# Shaping a nanobody against Rhizobium acylphosphatase

How does a binder cover a greasy patch that has charged residues all around it? On this acylphosphatase from Rhizobium, a helix displays methionine and leucine alongside acidic side chains, and a neighbouring strand offers backbone groups and mixed charges. Burying nonpolar surface is generally favorable, but polar groups that lose their water need new partners.

Target sequence: MNAAIRFTFMGTIACDSFLEFARHRARRLDLDLDIGRCDNARVELTVQGQEALVDMFEMACSLGPYDCIILDVHRTETALKDTLH

Starting nanobody: DVQLVESGGGLVQPGGSLRLSCAASGFTFSSSALGWFRQAPGKEREFIGAIARTTGIAYYAISERGRFTISRDNSKNTLYLQMNSLRPEDTAVYYCAALVLYPGGGGSEESRLYWGQGTLVTVSS

Backbone model:
């Protein structure tokens, strides 16, 4: 089943490093990724795709790259994007 | 309290097999995403793969090419990692991890990643 989840990863964020990491994971998992705000304390992402693969994305990003520390993650279900209709 | 305890590590010869177990308690096991990571000496912690929350569908890192199998037994609250055809480069501390969801306000959730303390696997002749 497809899911669309808005994530906020919070902690110590190196934005260029984290976003590169997140884009790489989304690509490998065939997920649609929309990038929101990012600063040195938080990054907002919206991810859409197969539910199990969204879980894998969250698990990987909760570890993150070595130069980021993720302390808290908030998630909220959001509306699925129209892809064909 | 959330608790994850890995077991089954040890010394094994190249080409051998091991099954790691992760006993879980303190959260709803069948509705949590569960996975395995490893950390080799001098390297960053590496994602091996995970099982989705309710579907039980497993996803693996491509570099392992089918040598590793992740499964779970909800009746025992236990996650497994079956490792076959082991090589010296598989030497690492292996960690079980769980994404546990907590209620937030207004239909949102907080997610927390919990780790076990790890079990050492040494592949050496």
């Amino acid at each position: 089943m497809n899911a669309a989840i808005r994530f906020t990863f919070m902690g110590t964020i190196a934005c260029d490093s984290f976003l590169e990491f997140a884009r790489h994971r989304a690509r490998r998992l065939d997920l649609d990724l929309d990038i929101g705000r990012c600063d040195n304390a938080r990054v907002e992402l919206t991810v859409q795709g197969q539910e199990a693969l969204v879980d894998m994305f969250e698990m990987a990003c909760s570890l993150g790259p070595y130069d980021c520390i993720i302390l808290d993650v908030h998630r909220t279900e959001t509306a699925l994007k129209d892809t064909l209709h | 309290d959330v608790q994850l305890v890995e077991s089954g590590g040890g010394l094994v010869q190249p080409g051998g097999s091991l099954r790691l177990s992760c006993a879980a308690s303190g959260f709803t096991f069948s509705s949590s995403a569960l996975g395995w990571f490893r950390q080799a000496p001098g390297k960053e912690r590496e994602f091996i793969g995970a099982i989705a929350r309710t579907t039980g569908i497993a996803y693996y890192a491509i570099s392992e090419r089918g040598r590793f199998t992740i499964s779970r037994d909800n009746s025992k609250n236990t996650l497994y990692l079956q490792m076959n055809s082991l090589r010296p480069e598989d030497t690492a501390v292996y960690y079980c991890a769980a994404l546990v969801l907590y209620p937030g306000g207004g239909g949102s959730e907080e997610s927390r990643l919990y780790w076990g303390q790890g079990t050492l696997v040494t592949v050496s002749s």

All structures and outcomes here come from a structural model, so they are plausible predictions that no experiment has checked. Numbering runs sequentially along each chain and follows no antibody scheme.

## Ser111Tyr

The nanobody's Ser111, in CDR3, hydrogen-bonds to target Glu58 and both touches target Val73 and pairs with its backbone. What happens with a tyrosine here?

Computed binding goes down. Tyr111 keeps the backbone pairing and leans on target Arg75, but the bond to Glu58 is gone. The ring is probably too bulky to sit where serine does. The starting design remains the current lead.

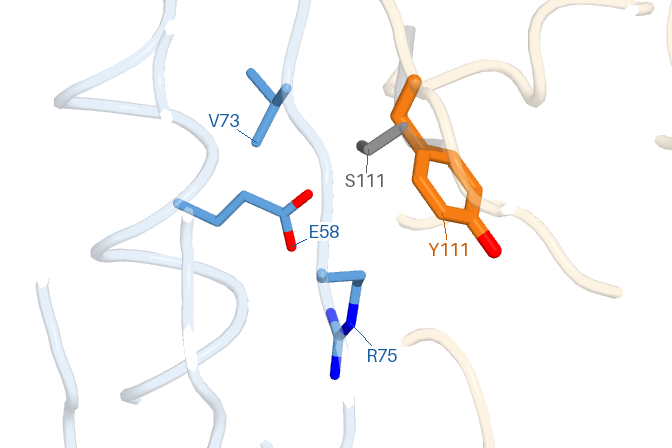
Ser111Tyr beside target Glu58, Val73 and Arg75, with the old side chain gray, the new one orange and the target's residues blue. Dashes in these pictures mark polar contacts in a single prediction; a bond that most other predictions lack is treated as absent in the text.

## Ala33Leu

In CDR1, Ala33 rests against target Asp55. How does the longer side chain of leucine fare?

The modelled interaction gets stronger, and this variant becomes the current lead. Leu33 still meets Asp55 and also reaches target Met59, while framework Phe47 gains contact with target Met59 and Ala60. Fuller burial of the helix's nonpolar face is the likely benefit.

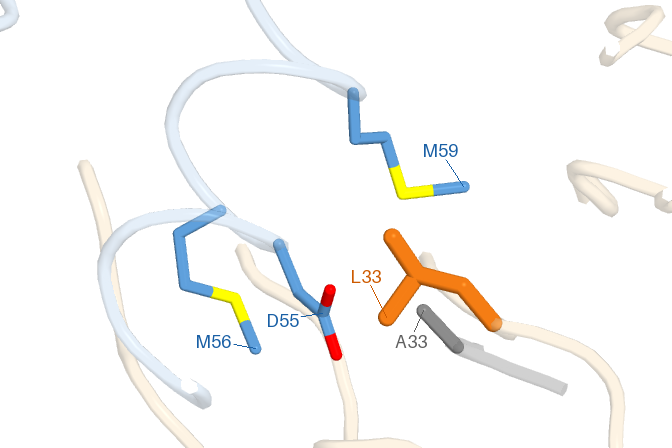
Ala33Leu with target Asp55, Met56 and Met59.

## Ser111Val

In the current lead, Ser111 bonds to target Glu58 and to the backbone of target Val73. What follows from valine, which is compact but has no hydroxyl?

Predicted binding holds steady, and serine stays. Val111 loses the Glu58 bond, keeps the backbone pairing and nestles against target Val73 and Arg75. The hydroxyl thus seems replaceable, which points to size as tyrosine's problem.

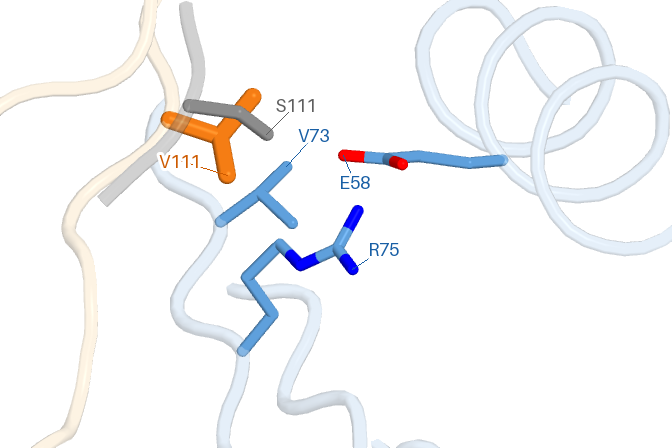
Ser111Val with target Glu58, Val73 and Arg75.

## Leu99Gln

Leu99 of CDR3 lies against target Glu58 and Met59. How does this spot take to a polar glutamine?

The variant is a better predicted binder, so Gln99 joins Leu33 in the current lead. Glutamine preserves both contacts and adds a hydrogen bond to target Ser62. Nearby contacts shift too, but its amide plausibly suits this partly polar stretch of helix.

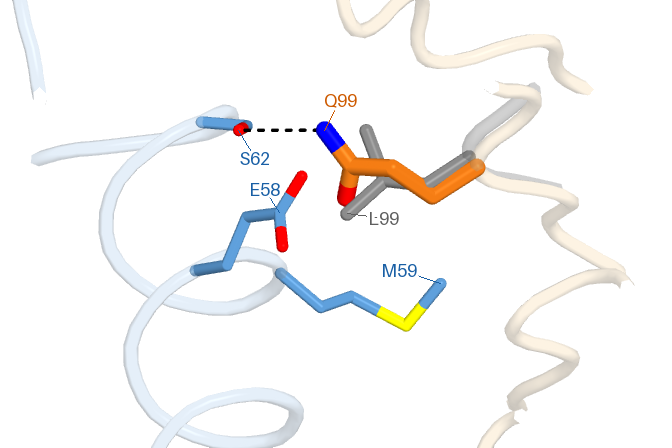
Leu99Gln with target Glu58, Met59 and Ser62.

## Ser111Tyr alongside Leu33 and Gln99

The binder's Ser111 still engages target Glu58 and Val73. What does tyrosine do in these altered surroundings?

It scores far below the current lead and is dropped. The ring again settles on target Arg75 and gives up Glu58. Binder Gln99 now hydrogen-bonds to Glu58 but stops packing against it and target Met59, suggesting that the bulk disturbs a useful neighbour.

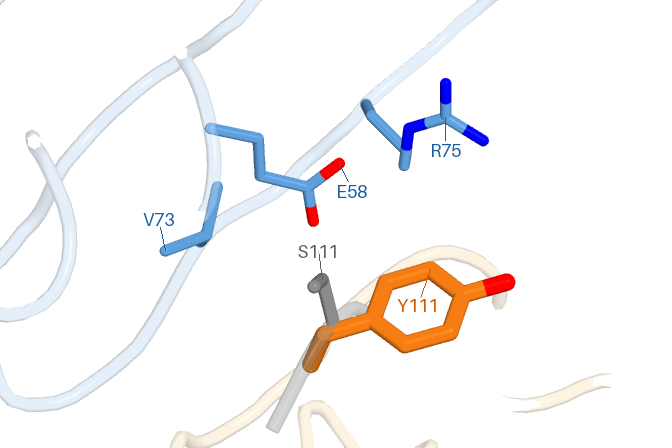
Ser111Tyr in the Leu33 and Gln99 background, with target Glu58, Val73 and Arg75.

## Glu110Leu

Glu110 in CDR3 touches target His74 and sits near the like charge of target Asp72. Does an uncharged leucine make a difference?

The mutation is predicted to be harmless but no help, and it is not kept. Leu110 retains the His74 contact, and binder Arg112 forms a salt bridge with Asp72. Perhaps water already screens the repulsion, leaving little to gain.

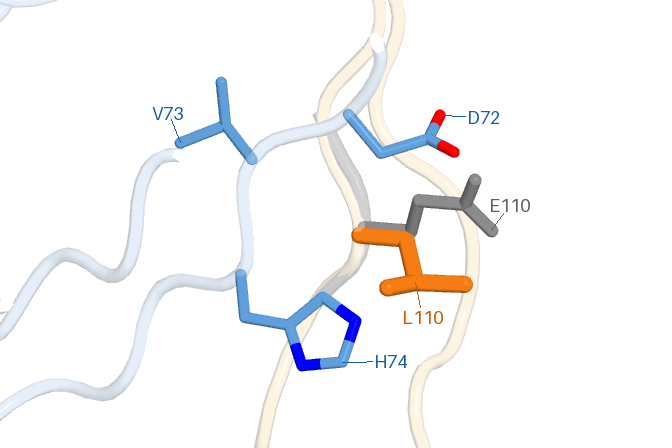
Glu110Leu with target Asp72, Val73 and His74.

## Gln99Asn

The binder's Gln99 contacts target Glu58 and Met59 and bonds to target Ser62. What if it is shortened to asparagine?

Computed binding is essentially unchanged, and glutamine stays. Asn99 lets go of Glu58 but still touches Met59 and bonds to Ser62. An amide within reach of that serine appears to matter more than exact length.

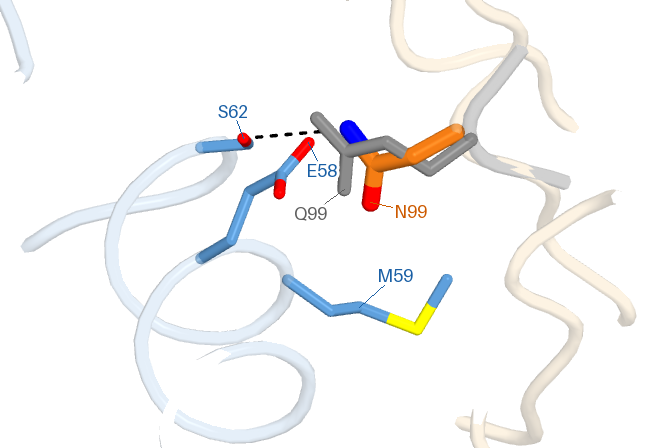
Gln99Asn with target Glu58, Met59 and Ser62.

## Ala50Val

Ala50 in CDR2 sits against target Met56. What comes of enlarging it to valine?

The modelled interaction gets much weaker, so alanine is retained. Val50 touches the same methionine, and the contacts do not explain the drop. One possibility is that a branched side chain lacks room here.

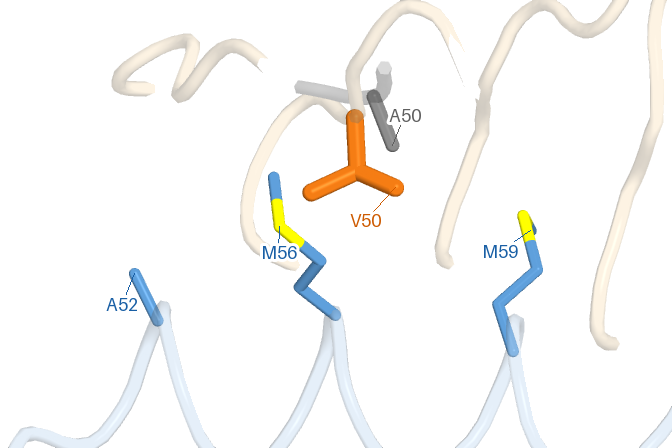
Ala50Val with target Ala52, Met56 and Met59.

## Gly107Thr, Glu109Gly and Ser111Tyr

Within CDR3, Gly107 grazes target Thr76, Glu109 holds target Arg75 by backbone pairing and a salt bridge, and Ser111 engages target Glu58 and Val73. How do threonine, glycine and tyrosine, respectively, behave together?

This variant is a far poorer predicted binder and is set aside. Thr107 finds no stable contact, Gly109 keeps only the backbone bond, and Tyr111 again shifts onto Arg75 as binder Gln99 loses its packing. Tyrosine alone could account for the result, so the effects of the other two mutations remain unclear.

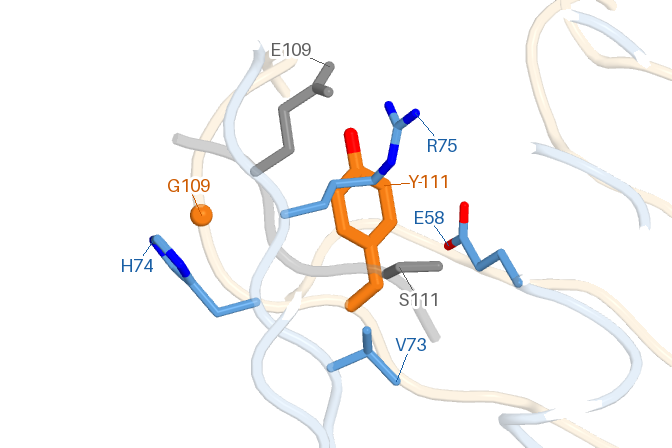
Ser111Tyr and Glu109Gly with target Glu58, Val73, His74 and Arg75.

## Leu113Tyr

Leu113 of CDR3 covers target Met59 and Ser62. How does tyrosine compare?

Computed binding falls sharply, and leucine stays. Tyr113 touches Ser62 and bonds to target Glu58 but leaves Met59, while binder Arg53 loses its salt bridge to Glu58. The new hydrogen bond seems a poor trade for nonpolar packing and a charge pair.

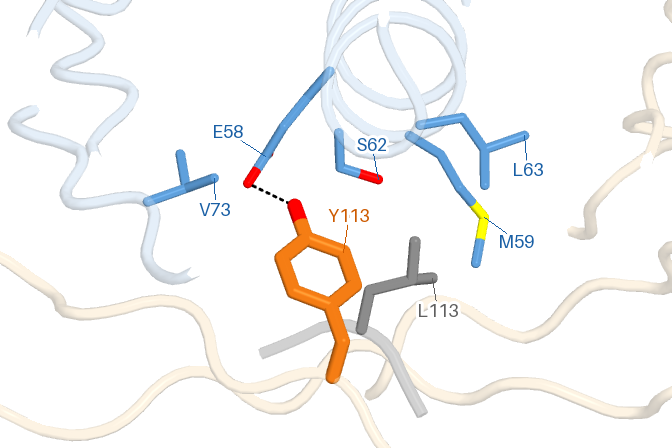
Leu113Tyr with target Glu58, Met59, Ser62, Leu63 and Val73.

## Arg53Ser, Tyr59Phe and Gln99Tyr

In CDR2, Arg53 forms salt bridges with target Asp55 and Glu58, and Tyr59 lies over target Ala52, Leu53 and Met56. In CDR3, Gln99 bonds to target Ser62. What results when they become serine, phenylalanine and tyrosine?

The variant scores far below the current lead and is discarded. It cannot be placed reliably on the target, so its contacts are unknown. Losing arginine's charge is a reasonable suspect, but the three mutations are not separated.

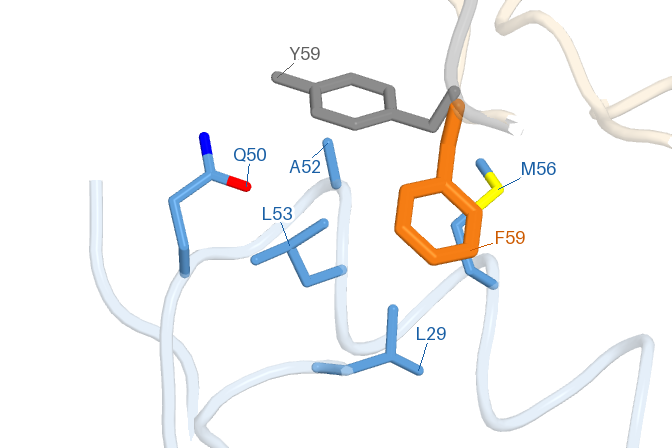
Tyr59Phe, with the variant overlaid on the earlier design's pose, near target Leu29, Gln50, Ala52, Leu53 and Met56.

## Arg53Trp

Besides pairing with target Asp55 and Glu58, the binder's Arg53 lies close to the like charge of target Arg75. What does a neutral tryptophan do here?

The mutation is predicted to be very harmful, and arginine remains. Again no dependable pose emerges, this time from a single change. The salt bridges probably outweigh any repulsion from Arg75, though tryptophan's bulk may add to the damage.

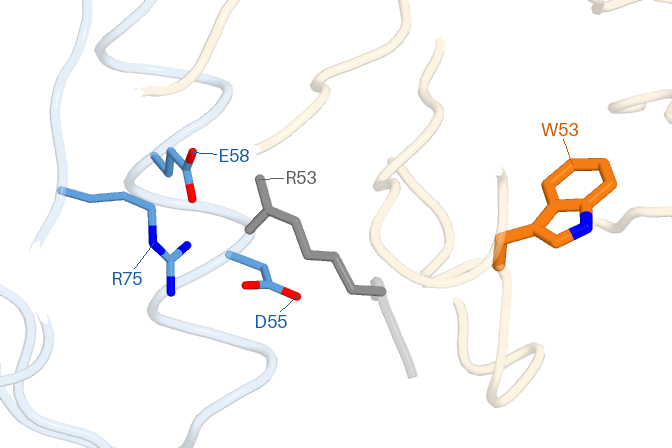
Arg53Trp, superimposed on the earlier design's pose, with target Asp55, Glu58 and Arg75.

## Leu34Met

Leu34 in CDR1 only brushes target Met59. What changes with a more flexible methionine?

The variant scores about level with the current lead, which keeps leucine. Met34 makes the same glancing contact, so this side chain probably contributes little directly to the interface.

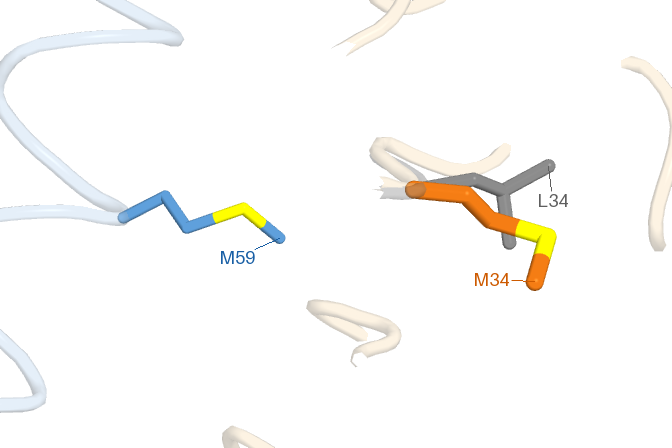
Leu34Met with target Met59.

## Ala52Trp

The binder's Ala52, in CDR2, meets a target alanine that also happens to be numbered 52. How does tryptophan fare in its place?

Computed binding drops steeply, and the mutation is rejected. Trp52 spreads over target Glu51, Ala52 and Asp55 and hydrogen-bonds to Asp55. However, binder Arg53 loses its backbone bond to Asp55 and its salt bridge to target Glu58. The ring apparently gains its contacts by displacing a more valuable neighbour.

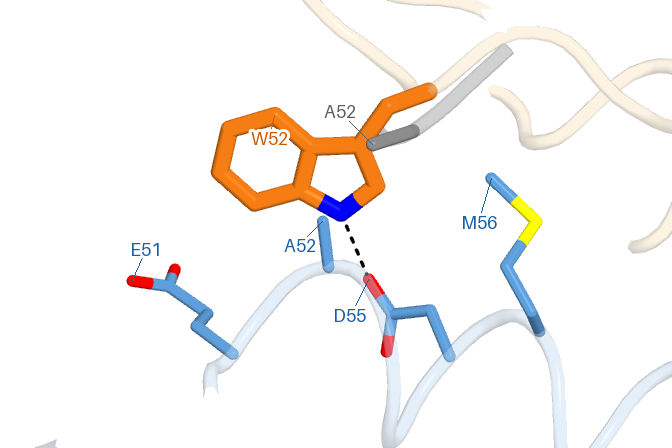
Binder Ala52Trp with target Glu51, Ala52, Asp55 and Met56.

## Arg53Asn, Ser108Gly and Ser111Asp

Binder Arg53 pairs with target Asp55 and Glu58. In CDR3, Ser108 skims target Arg75 and Thr76, and Ser111 bonds to target Glu58 and Val73. What do asparagine, glycine and aspartate do at these positions?

The modelled interaction becomes far weaker, and the current lead stands. No trustworthy arrangement is found. Removing a positive charge and adding a negative one near Glu58 could both hurt, but neither can be singled out.

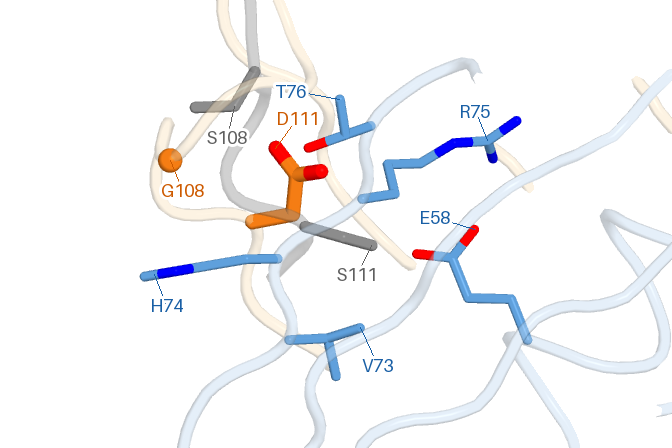
Ser111Asp and Ser108Gly, overlaid on the earlier design's pose, with target Glu58, Val73, His74, Arg75 and Thr76.

## Leu34Val, Thr54Lys and Glu109Gly

Binder Leu34 grazes target Met59, Thr54 in CDR2 hardly reaches target Glu51, and Glu109 in CDR3 holds target Arg75 through backbone and charge. What is the combined effect of valine, lysine and glycine?

Computed binding goes up, and all three mutations enter the current lead. Val34 remains peripheral, while Lys54 forms a salt bridge with Glu51. Gly109 gives up its salt bridge but keeps the backbone bond, binder Gly107 pairs with the backbone of target Glu77, and binder Ser108 bonds to target Thr76. The new charge pair and the longer strand pairing may both contribute, though no variant isolates either.

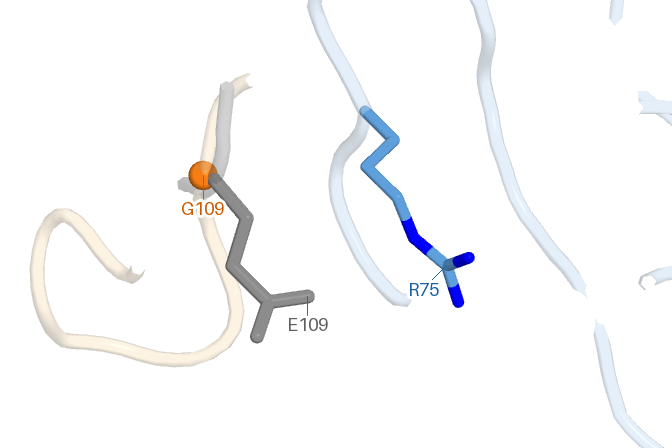
Glu109Gly with target Arg75.

## What this target asks of a binder

The best design carries Ala33Leu, Leu34Val, Thr54Lys, Leu99Gln and Glu109Gly. It is a far better predicted binder than the starting nanobody, and its interface is modelled with confidence.

Final sequence: DVQLVESGGGLVQPGGSLRLSCAASGFTFSSSLVGWFRQAPGKEREFIGAIARKTGIAYYAISERGRFTISRDNSKNTLYLQMNSLRPEDTAVYYCAAQVLYPGGGGSGESRLYWGQGTLVTVSS

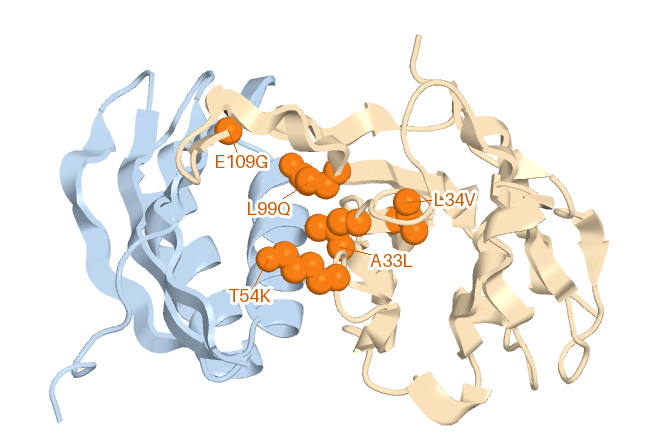
The final complex, with the target pale blue, the binder pale orange and side chains that differ from the start as orange spheres.

The predictions favor a nonpolar cover over target Met56, Met59 and Leu63, supplied by binder Leu33, Phe37, Phe47, Leu113 and Trp115. Around it, they favor matched polar partners: Arg53 for target Asp55 and Glu58, an amide at binder position 99 for target Ser62, and possibly Lys54 for target Glu51. Along the strand, binder residues 107, 109 and 111 pair backbone to backbone with target Glu77, Arg75 and Val73, and position 111 suits a compact residue such as serine or valine.

The predictions argue against replacing Arg53, putting tyrosine at binder position 111 or 113, and enlarging binder Ala50 to valine or Ala52 to tryptophan. Added bulk appears to pay where it reaches uncovered nonpolar surface, as at position 33, and leaves the charge pairs on the helix intact.